The surface this binder covers is a long, mostly helical face of an ESAT-6-like protein from an unclassified Chloroflexota bacterium. Leucines, methionines, alanines and aromatic rings run along it, with charged side chains scattered among them. The binder is an 84-residue miniprotein that lays two helices against this face.

Target: MAEKTELNYEQMQTMVKKFQSEADAINQLLNQTKSRAESLHGTGWVGRGSDQFFGEMEQLVIPAMGRLVQALHAAGGAADNIMKIYRNAEEQGQNIFKSLSD

Starting binder: DDDEEEKEKAKRKLKLILKKLKKAVKYERDLIDESFEKFLKKVKKNKDGDEEEEELLELFILLQTQVVSLEKSIDRFAEYALVQ

Co-folded model of the target and the binder:
């Protein structure tokens, strides 16, 4: 029980860092996708089905990636708040014990 | 005591966050995969491979790869948070 508490805390820190890293990677890819789509559209790209594919990129794919970035930021923020609650519980327990020990 | 109750609440909140995130990722992956399958069918009909179509194919591949990586990360954290 006690030793697993330390592992869980470290796992939460790792999770927050990983979610932030994944959000950054997805956001960079989203920006690259937007930039390439705008460049192709700006050059007057007229290949077969270009309007349909551009519409699906703008209406489905890019918004889906944006929602993933938002979900990762929200999950990271919520996990960070959970870590603060966890640390506050640890500090309150330590303060009570320290008062009794004196 | 109250410390153990707060830690248990934190675990339940973490489980909910991972469940919500996994559900969101699954939903968005299905949308992206569906768009990719439509695009792939049109590229297969074009024997020469348009330069613009090849660039869009590369973008879809990169997006799918990143979403798969995210799904693996969520599964690993779910294992740590839910099993232990």
């Amino acid at each position: 029980m006690a030793e697993k508490t330390e592992l869980n805390y470290e796992q939460m820190q790792t999770m927050v860092k990983k979610f932030q890293s994944e959000a950054d990677a997805i956001n960079q890819l989203l920006n690259q996708t937007k930039s390439r789509a705008e460049s192709l559209h700006g050059t007057g790209w007229v290949g077969r089905g270009s309007d349909q594919f551009f519409g699906e990129m703008e209406q489905l794919v890019i918004p889906a990636m944006g929602r993933l970035v938002q979900a990762l930021h929200a999950a990271g923020g919520a996990a960070d708040n959970i870590m603060k609650i966890y640390r506050n519980a640890e500090e309150q327990g330590q303060n009570i014990f320290k008062s009794l020990s004196d | 005591d109250d410390d153990e109750e707060e830690k248990e609440k934190a675990k339940r909140k973490l489980k909910l966050i991972l469940k919500k995130l996994k559900k969101a990722v699954k939903y968005e992956r299905d949308l992206i995969d569906e768009s990719f399958e439509k695009f792939l069918k049109k590229v297969k009909k074009n024997k020469d491979g348009d330069e613009e179509e090849e660039e869009l194919l590369e973008l879809f591949i990169l997006l799918q790869t990143q979403v798969v990586s995210l799904e693996k990360s969520i599964d690993r954290f779910a294992e740590y948070a839910l099993v232990q």

Every structure here is a computed model, and every binding outcome is a prediction rather than a measurement. Each step edits the current lead, initially the starting binder, and is compared with it.

## Step 1: L21I and L70H

Introduce L21I and L70H and what you get is a predicted decline in binding. In the lead, binder L21 nestles among target F19, A71, L72 and A75, while binder L70 meets E22 and L72. The variant cannot be placed reliably. A differently branched side chain or a polar ring may fit this greasy patch poorly. The starting binder stays.

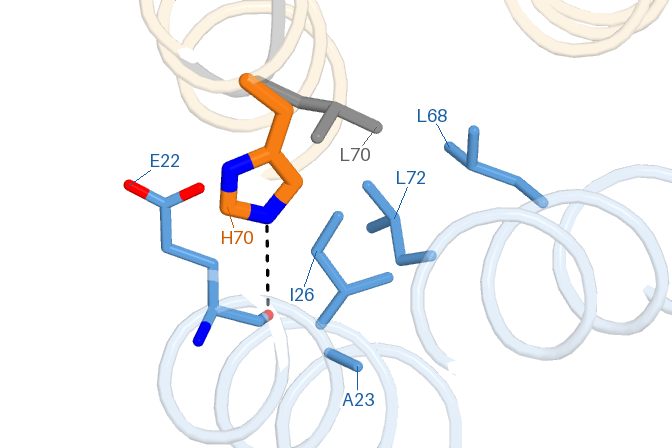
L70H near target E22, I26, L68 and L72, with the old side chain gray, the new one orange and target residues blue. These views use one predicted model apiece and draw its polar contacts as dashes; the description keeps to bonds found in a majority of the models.

## Step 2: V25A and Q66R

The short version for V25A with Q66R: likely much better binding. Binder Q66 hydrogen-bonds to target E22, and arginine turns that link into a salt bridge. On the first helix, alanine only grazes target L68, where valine rested against it. The new charge pair is a plausible source of the gain, though the edits are not tested separately. Both carry forward.

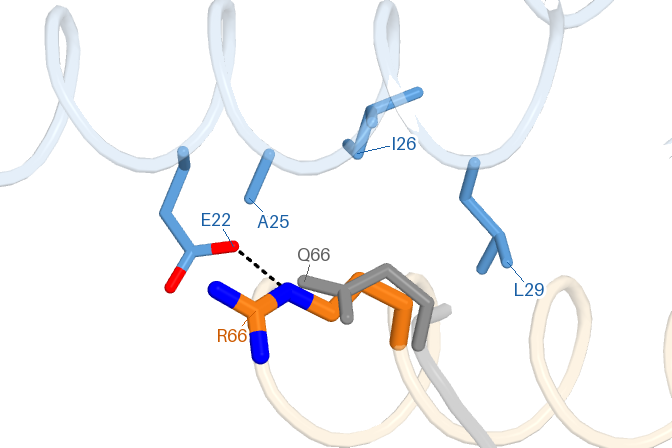
Q66R with target E22, A25, I26 and L29.

## Step 3: K7Y and E52F

The K7Y and E52F variant is one to drop, with far worse predicted binding. Binder position 7 still touches target Y86, and F52 adds target W45 to its existing contact with L40. However, binder E53 loses its hydrogen bond to W45, so the new ring may disturb a useful polar contact next door.

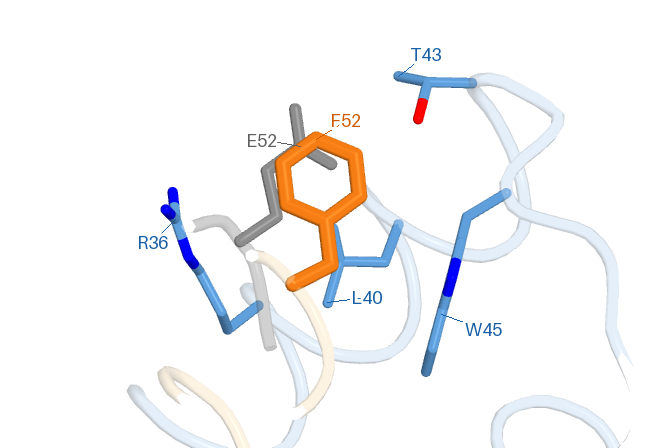
E52F with target R36, L40, T43 and W45.

## Step 4: K7E and E55K

If K7E and E55K are engineered into this binder, the target is expected to find it a looser partner. Binder E7 keeps target Y86 and gains a hydrogen bond to N8. At binder position 55, a salt bridge with target R36 gives way to two positive charges side by side, a likely cost. The lead is unchanged.

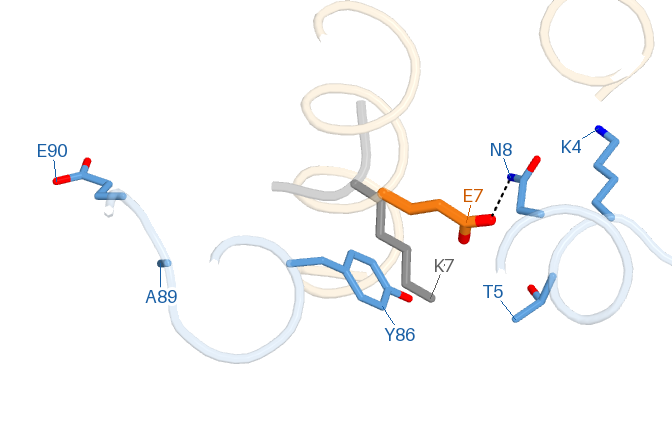
K7E with target N8, Y86, A89 and E90.

## Step 5: E53D and L63K

For the E53D and L63K variant, binding probably deteriorates sharply. Binder E53 hydrogen-bonds to target W45 in the lead, and L63 lies against target L29 and T33. No dependable model of the new complex emerges. Aspartate may be too short to reach the tryptophan, and lysine brings charge to a largely nonpolar spot. Neither edit is kept.

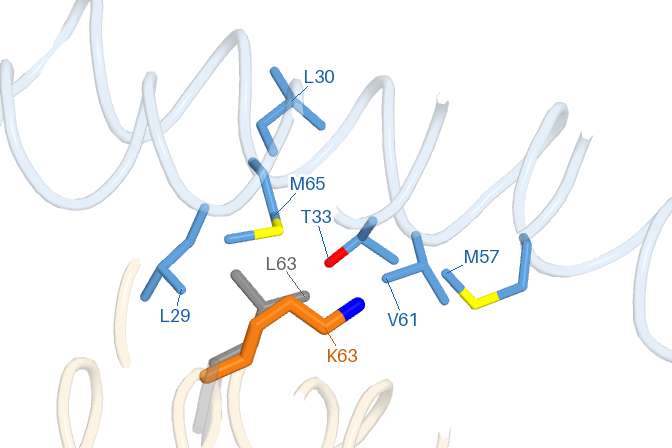
L63K near target L29, T33, M57, V61 and M65.

## Step 6: A25W, E55D and F60Y

In terms of predicted binding, combining A25W, E55D and F60Y is a step backward from the current lead. Binder W25 reaches target L68 and L72, D55 preserves the R36 salt bridge, and Y60 trades V61 for F53 while keeping M57. Meanwhile, binder L18 leaves target M15 and F19. The added bulk may shift the helices, and the edits are set aside.

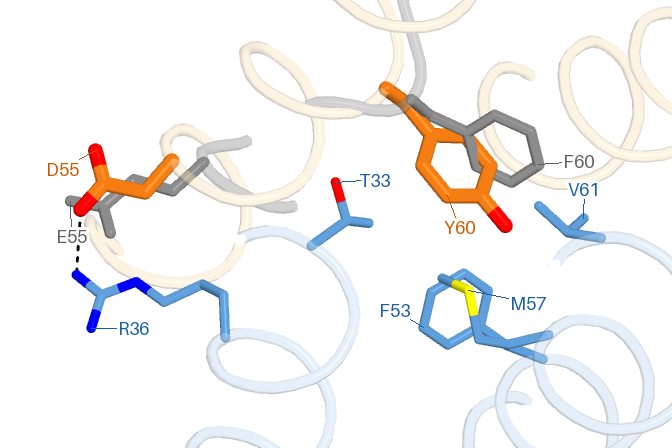
F60Y and E55D with target T33, R36, F53, M57 and V61.

## Step 7: L21F and S35D

Introduce L21F and S35D and the models give you a steep decline in binding, with no trustworthy placement. Phenylalanine may crowd the space that binder L21 fills between target F19 and L72. Binder S35 hydrogen-bonds to target E56, so aspartate there would set acid against acid. Either could be responsible, and both are discarded.

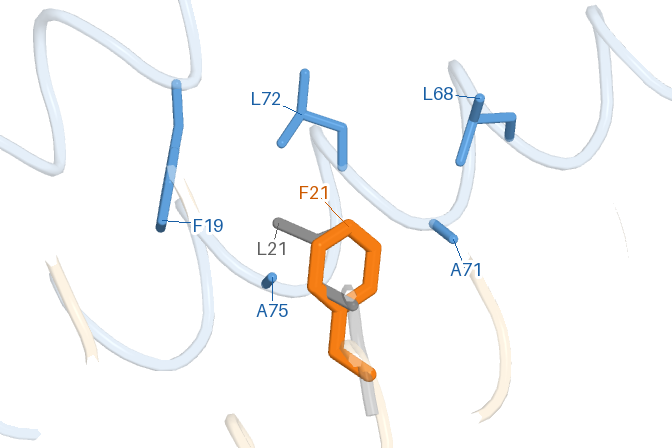
L21F near target F19, L68, A71, L72 and A75.

## Step 8: D3N, L18A and I32V

The short version for D3N, L18A and I32V: likely no change in binding. Binder position 3 moves from target Q92 to G93, and V32 touches V61 as well as M65. Alanine at binder position 18 gives up M15 and F19, suggesting that the leucine is dispensable or that new contacts elsewhere compensate. The lead stays as it is.

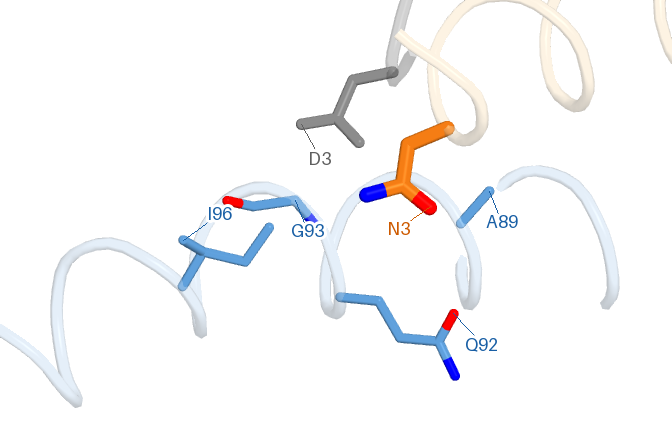
D3N with target A89, Q92, G93 and I96.

## Step 9: E55L, L63R and R66E

The E55L, L63R and R66E variant is a drop, predicted to bind far worse. Binder L55 still touches target R36 but cannot pair with its charge. Binder E66 now confronts target E22 with a like charge, and R63 brings a charged group near target L29 and M65. Electrostatics offers a ready explanation, though the blame cannot be divided.

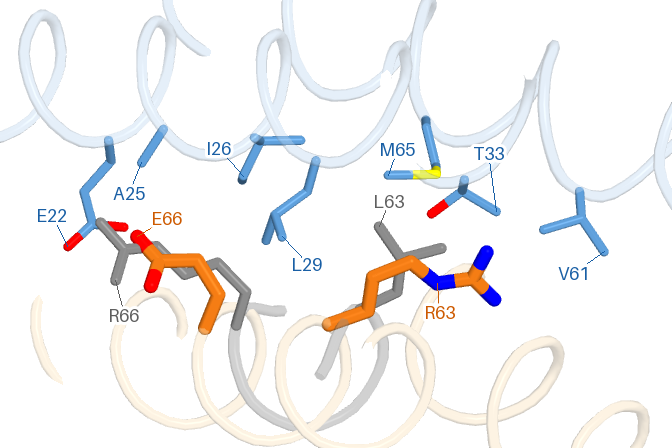
L63R and R66E with target E22, I26, L29, T33 and M65.

## Step 10: K7H, E55P and L70K

If K7H, E55P and L70K go into this binder, the target will probably find it a much looser partner. How the variant would sit is uncertain. Histidine alters the contact with target Y86, proline removes the R36 salt bridge and tends to break helices, and lysine puts charge beside target L68 and L72. None carries forward.

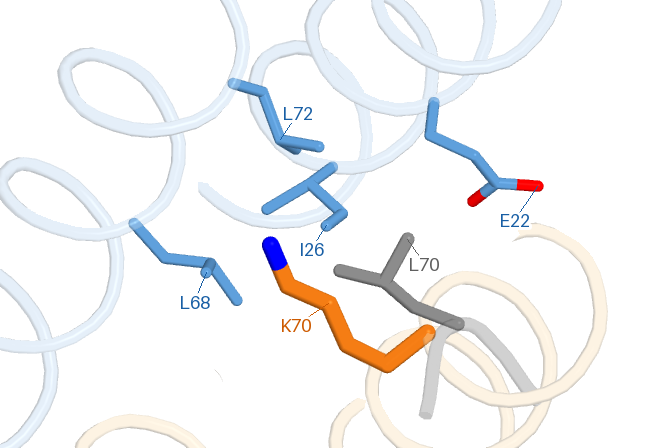
L70K with target E22, I26, L68 and L72, the variant laid onto the earlier design's pose.

## Step 11: S35M, E52M and L70Y

For the S35M, E52M and L70Y variant, binding probably deteriorates. Binder M35 exchanges a hydrogen bond to target E56 for packing against F53, E56, M57 and V61. Binder M52 adds target S39, and Y70 adds I26. Yet binder K13, I17 and L18 lose contacts, hinting that the larger side chains displace the first helix. The lead holds.

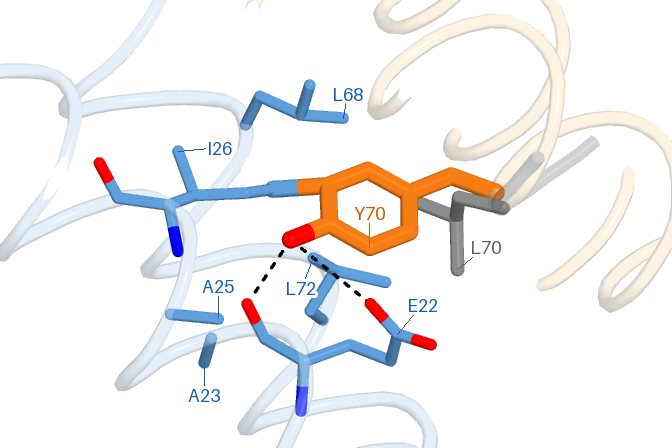
L70Y with target E22, I26, L68 and L72.

## Step 12: L56Y, S73Q and Q84F

In terms of expected binding, the set L56Y, S73Q and Q84F falls behind the current lead and is not kept. Binder Y56 retains target R36, A37 and L40 and adds F53. Binder Q73 remains peripheral, while F84 finds target N8, Y9, M12 and Y86. These gains may be outweighed as binder R76 approaches the like-charged target K18 and binder L21 loses A75.

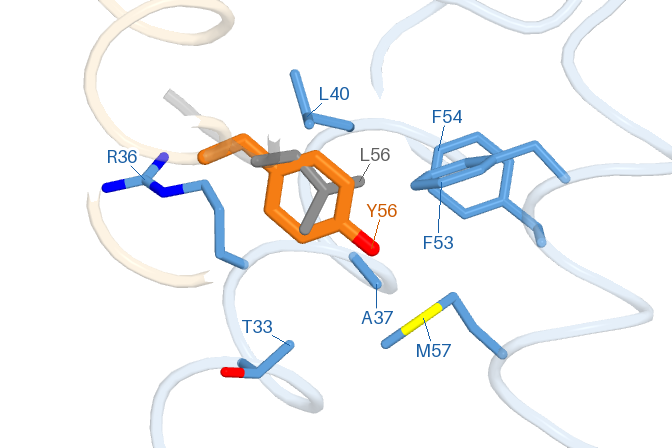
L56Y with target R36, A37, L40 and F53.

## Step 13: K7V and F39M

Introduce K7V and F39M and what you get is a modelled decline in binding, so the lead stands. Valine only brushes target Y86, where the longer lysine lay against it. Binder M39 keeps target F53 and adds E56, but gives up a ring-to-ring contact. These modest changes do not clearly explain the result.

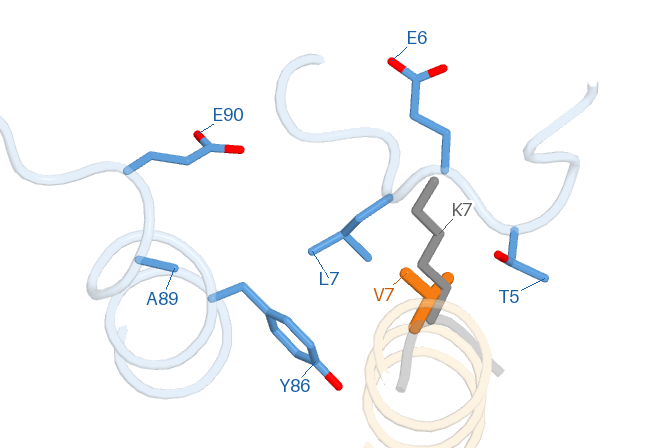
K7V with target L7, Y86, A89 and E90.

## Step 14: L56Q and V67A

The short version for L56Q with V67A: likely worse binding. The polar glutamine leaves target R36, A37 and L40 for S50 and F53. Binder A67 keeps target M65 but loses L68, and binder E53 loses its hydrogen bond to W45. Weaker nonpolar anchoring may let the second helix slip. Both edits are dropped.

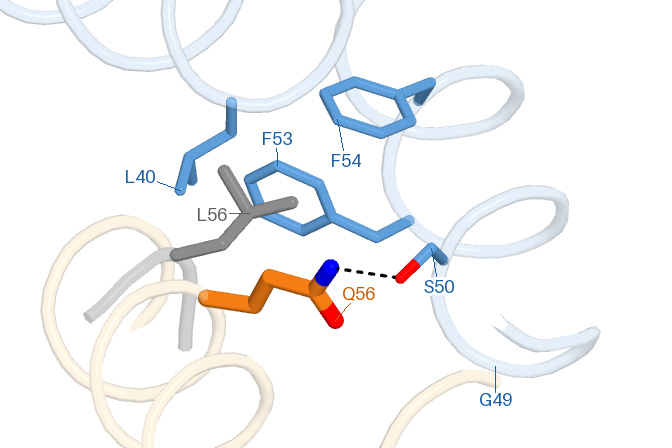
L56Q with target L40, S50, F53 and F54, the old binder laid onto the new pose.

## Step 15: S35A and K42M

The S35A and K42M variant is a keeper, predicted to bind far better. Binder K42 only skims target R48, G49 and Q52, whereas methionine settles against W45, S50 and F53. Binder A35 gives up the E56 hydrogen bond and sits lightly near F53, M57 and V61. A flexible, uncharged chain plausibly suits the aromatic patch, with alanine leaving room nearby. This pair makes the new lead.

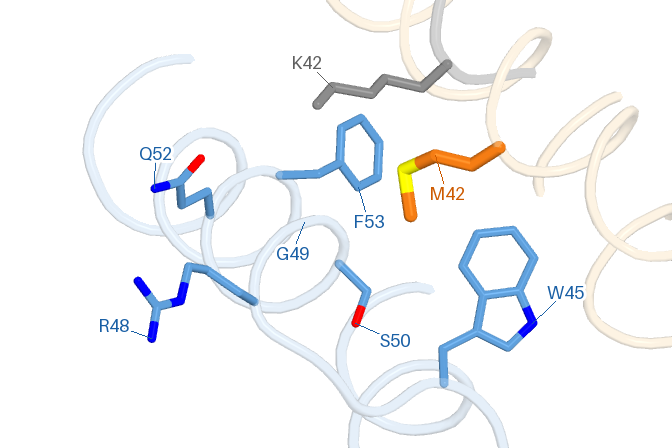
K42M with target W45, R48, G49, S50, Q52 and F53.

## Step 16: L18F, Y27F and E53F

If L18F, Y27F and E53F are engineered in, the target is predicted to find this binder a much looser partner. Binder F18 adds target M15 to F19, while F27 has only a faint contact with A64. Binder F53 stays against target L40 and W45 but cannot make glutamate's hydrogen bond to the tryptophan, which may matter more than added nonpolar surface. The lead remains.

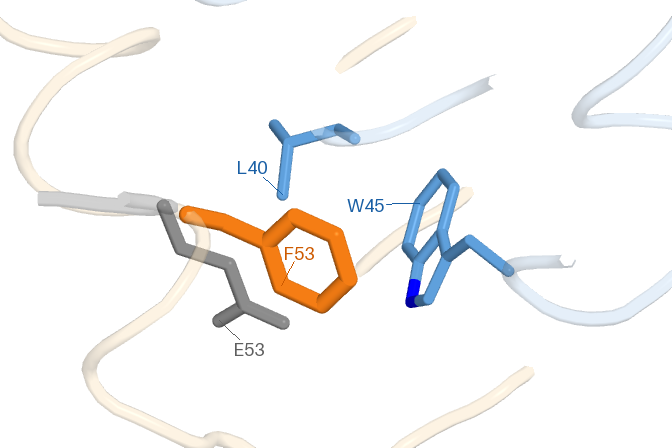
E53F with target L40 and W45.

## Step 17: E28A, N46R and L63S

For the E28A, N46R and L63S variant, binding probably improves. Binder A28 keeps target A64 but relinquishes L68 and M65, including a backbone hydrogen bond. Binder S63 mostly withdraws from target L29, T33 and M65, while R46 lies against W45, which asparagine hardly reached. Binder A24 and A25 now meet target L68, suggesting that smaller side chains let the helices nestle closer. All three edits stay.

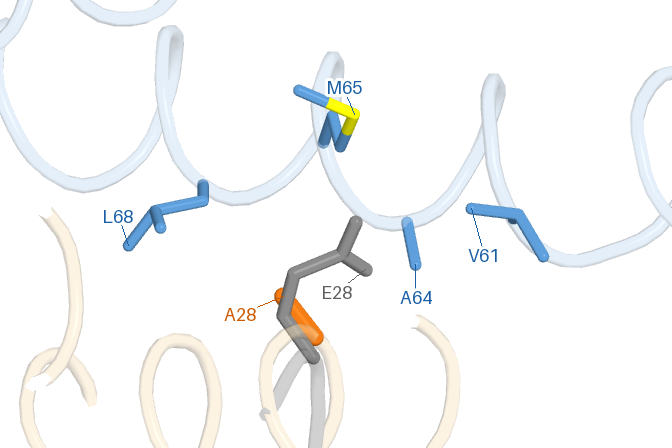
E28A with target V61, A64, M65 and L68.

## What this target wants

The design from step 17 is the best overall, with far better predicted binding than the start and a confidently modelled interface. It carries V25A, E28A, S35A, K42M, N46R, L63S and Q66R.

Final binder: DDDEEEKEKAKRKLKLILKKLKKAAKYARDLIDEAFEKFLKMVKKRKDGDEEEEELLELFILSQTRVVSLEKSIDRFAEYALVQ

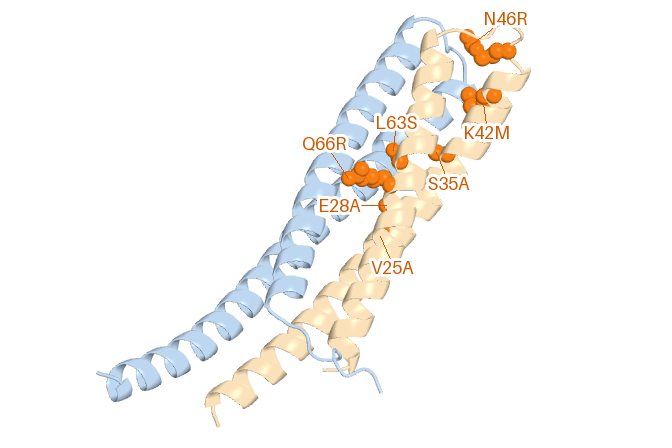
The final complex, with the target pale blue, the binder pale orange and side chains that differ from the start shown as orange spheres.

Because the edits come in groups, these preferences are inferences. The predictions favor a nonpolar spine, with binder L21 and L70 against target F19 and L72, binder L56 against L40, and binder F60 against F53 and M57. Binder L14, I17 and F77 extend that packing. Around target W45 and F53, they favor binder F39 and M42, with R46 alongside the tryptophan.

They also favor well-matched polar partners: binder R66 with target E22, binder E55 with target R36, and binder E53 with target W45. Binder K7 is worth retaining beside target Y86, since every variant replacing it scores worse.

Small side chains appear to suit binder positions 25, 28, 35 and 63. The predictions argue against like charges facing target E22 or R36, long positive side chains at binder position 63, and extra bulk along the middle of the interface, where new local contacts often come with losses farther along the helices.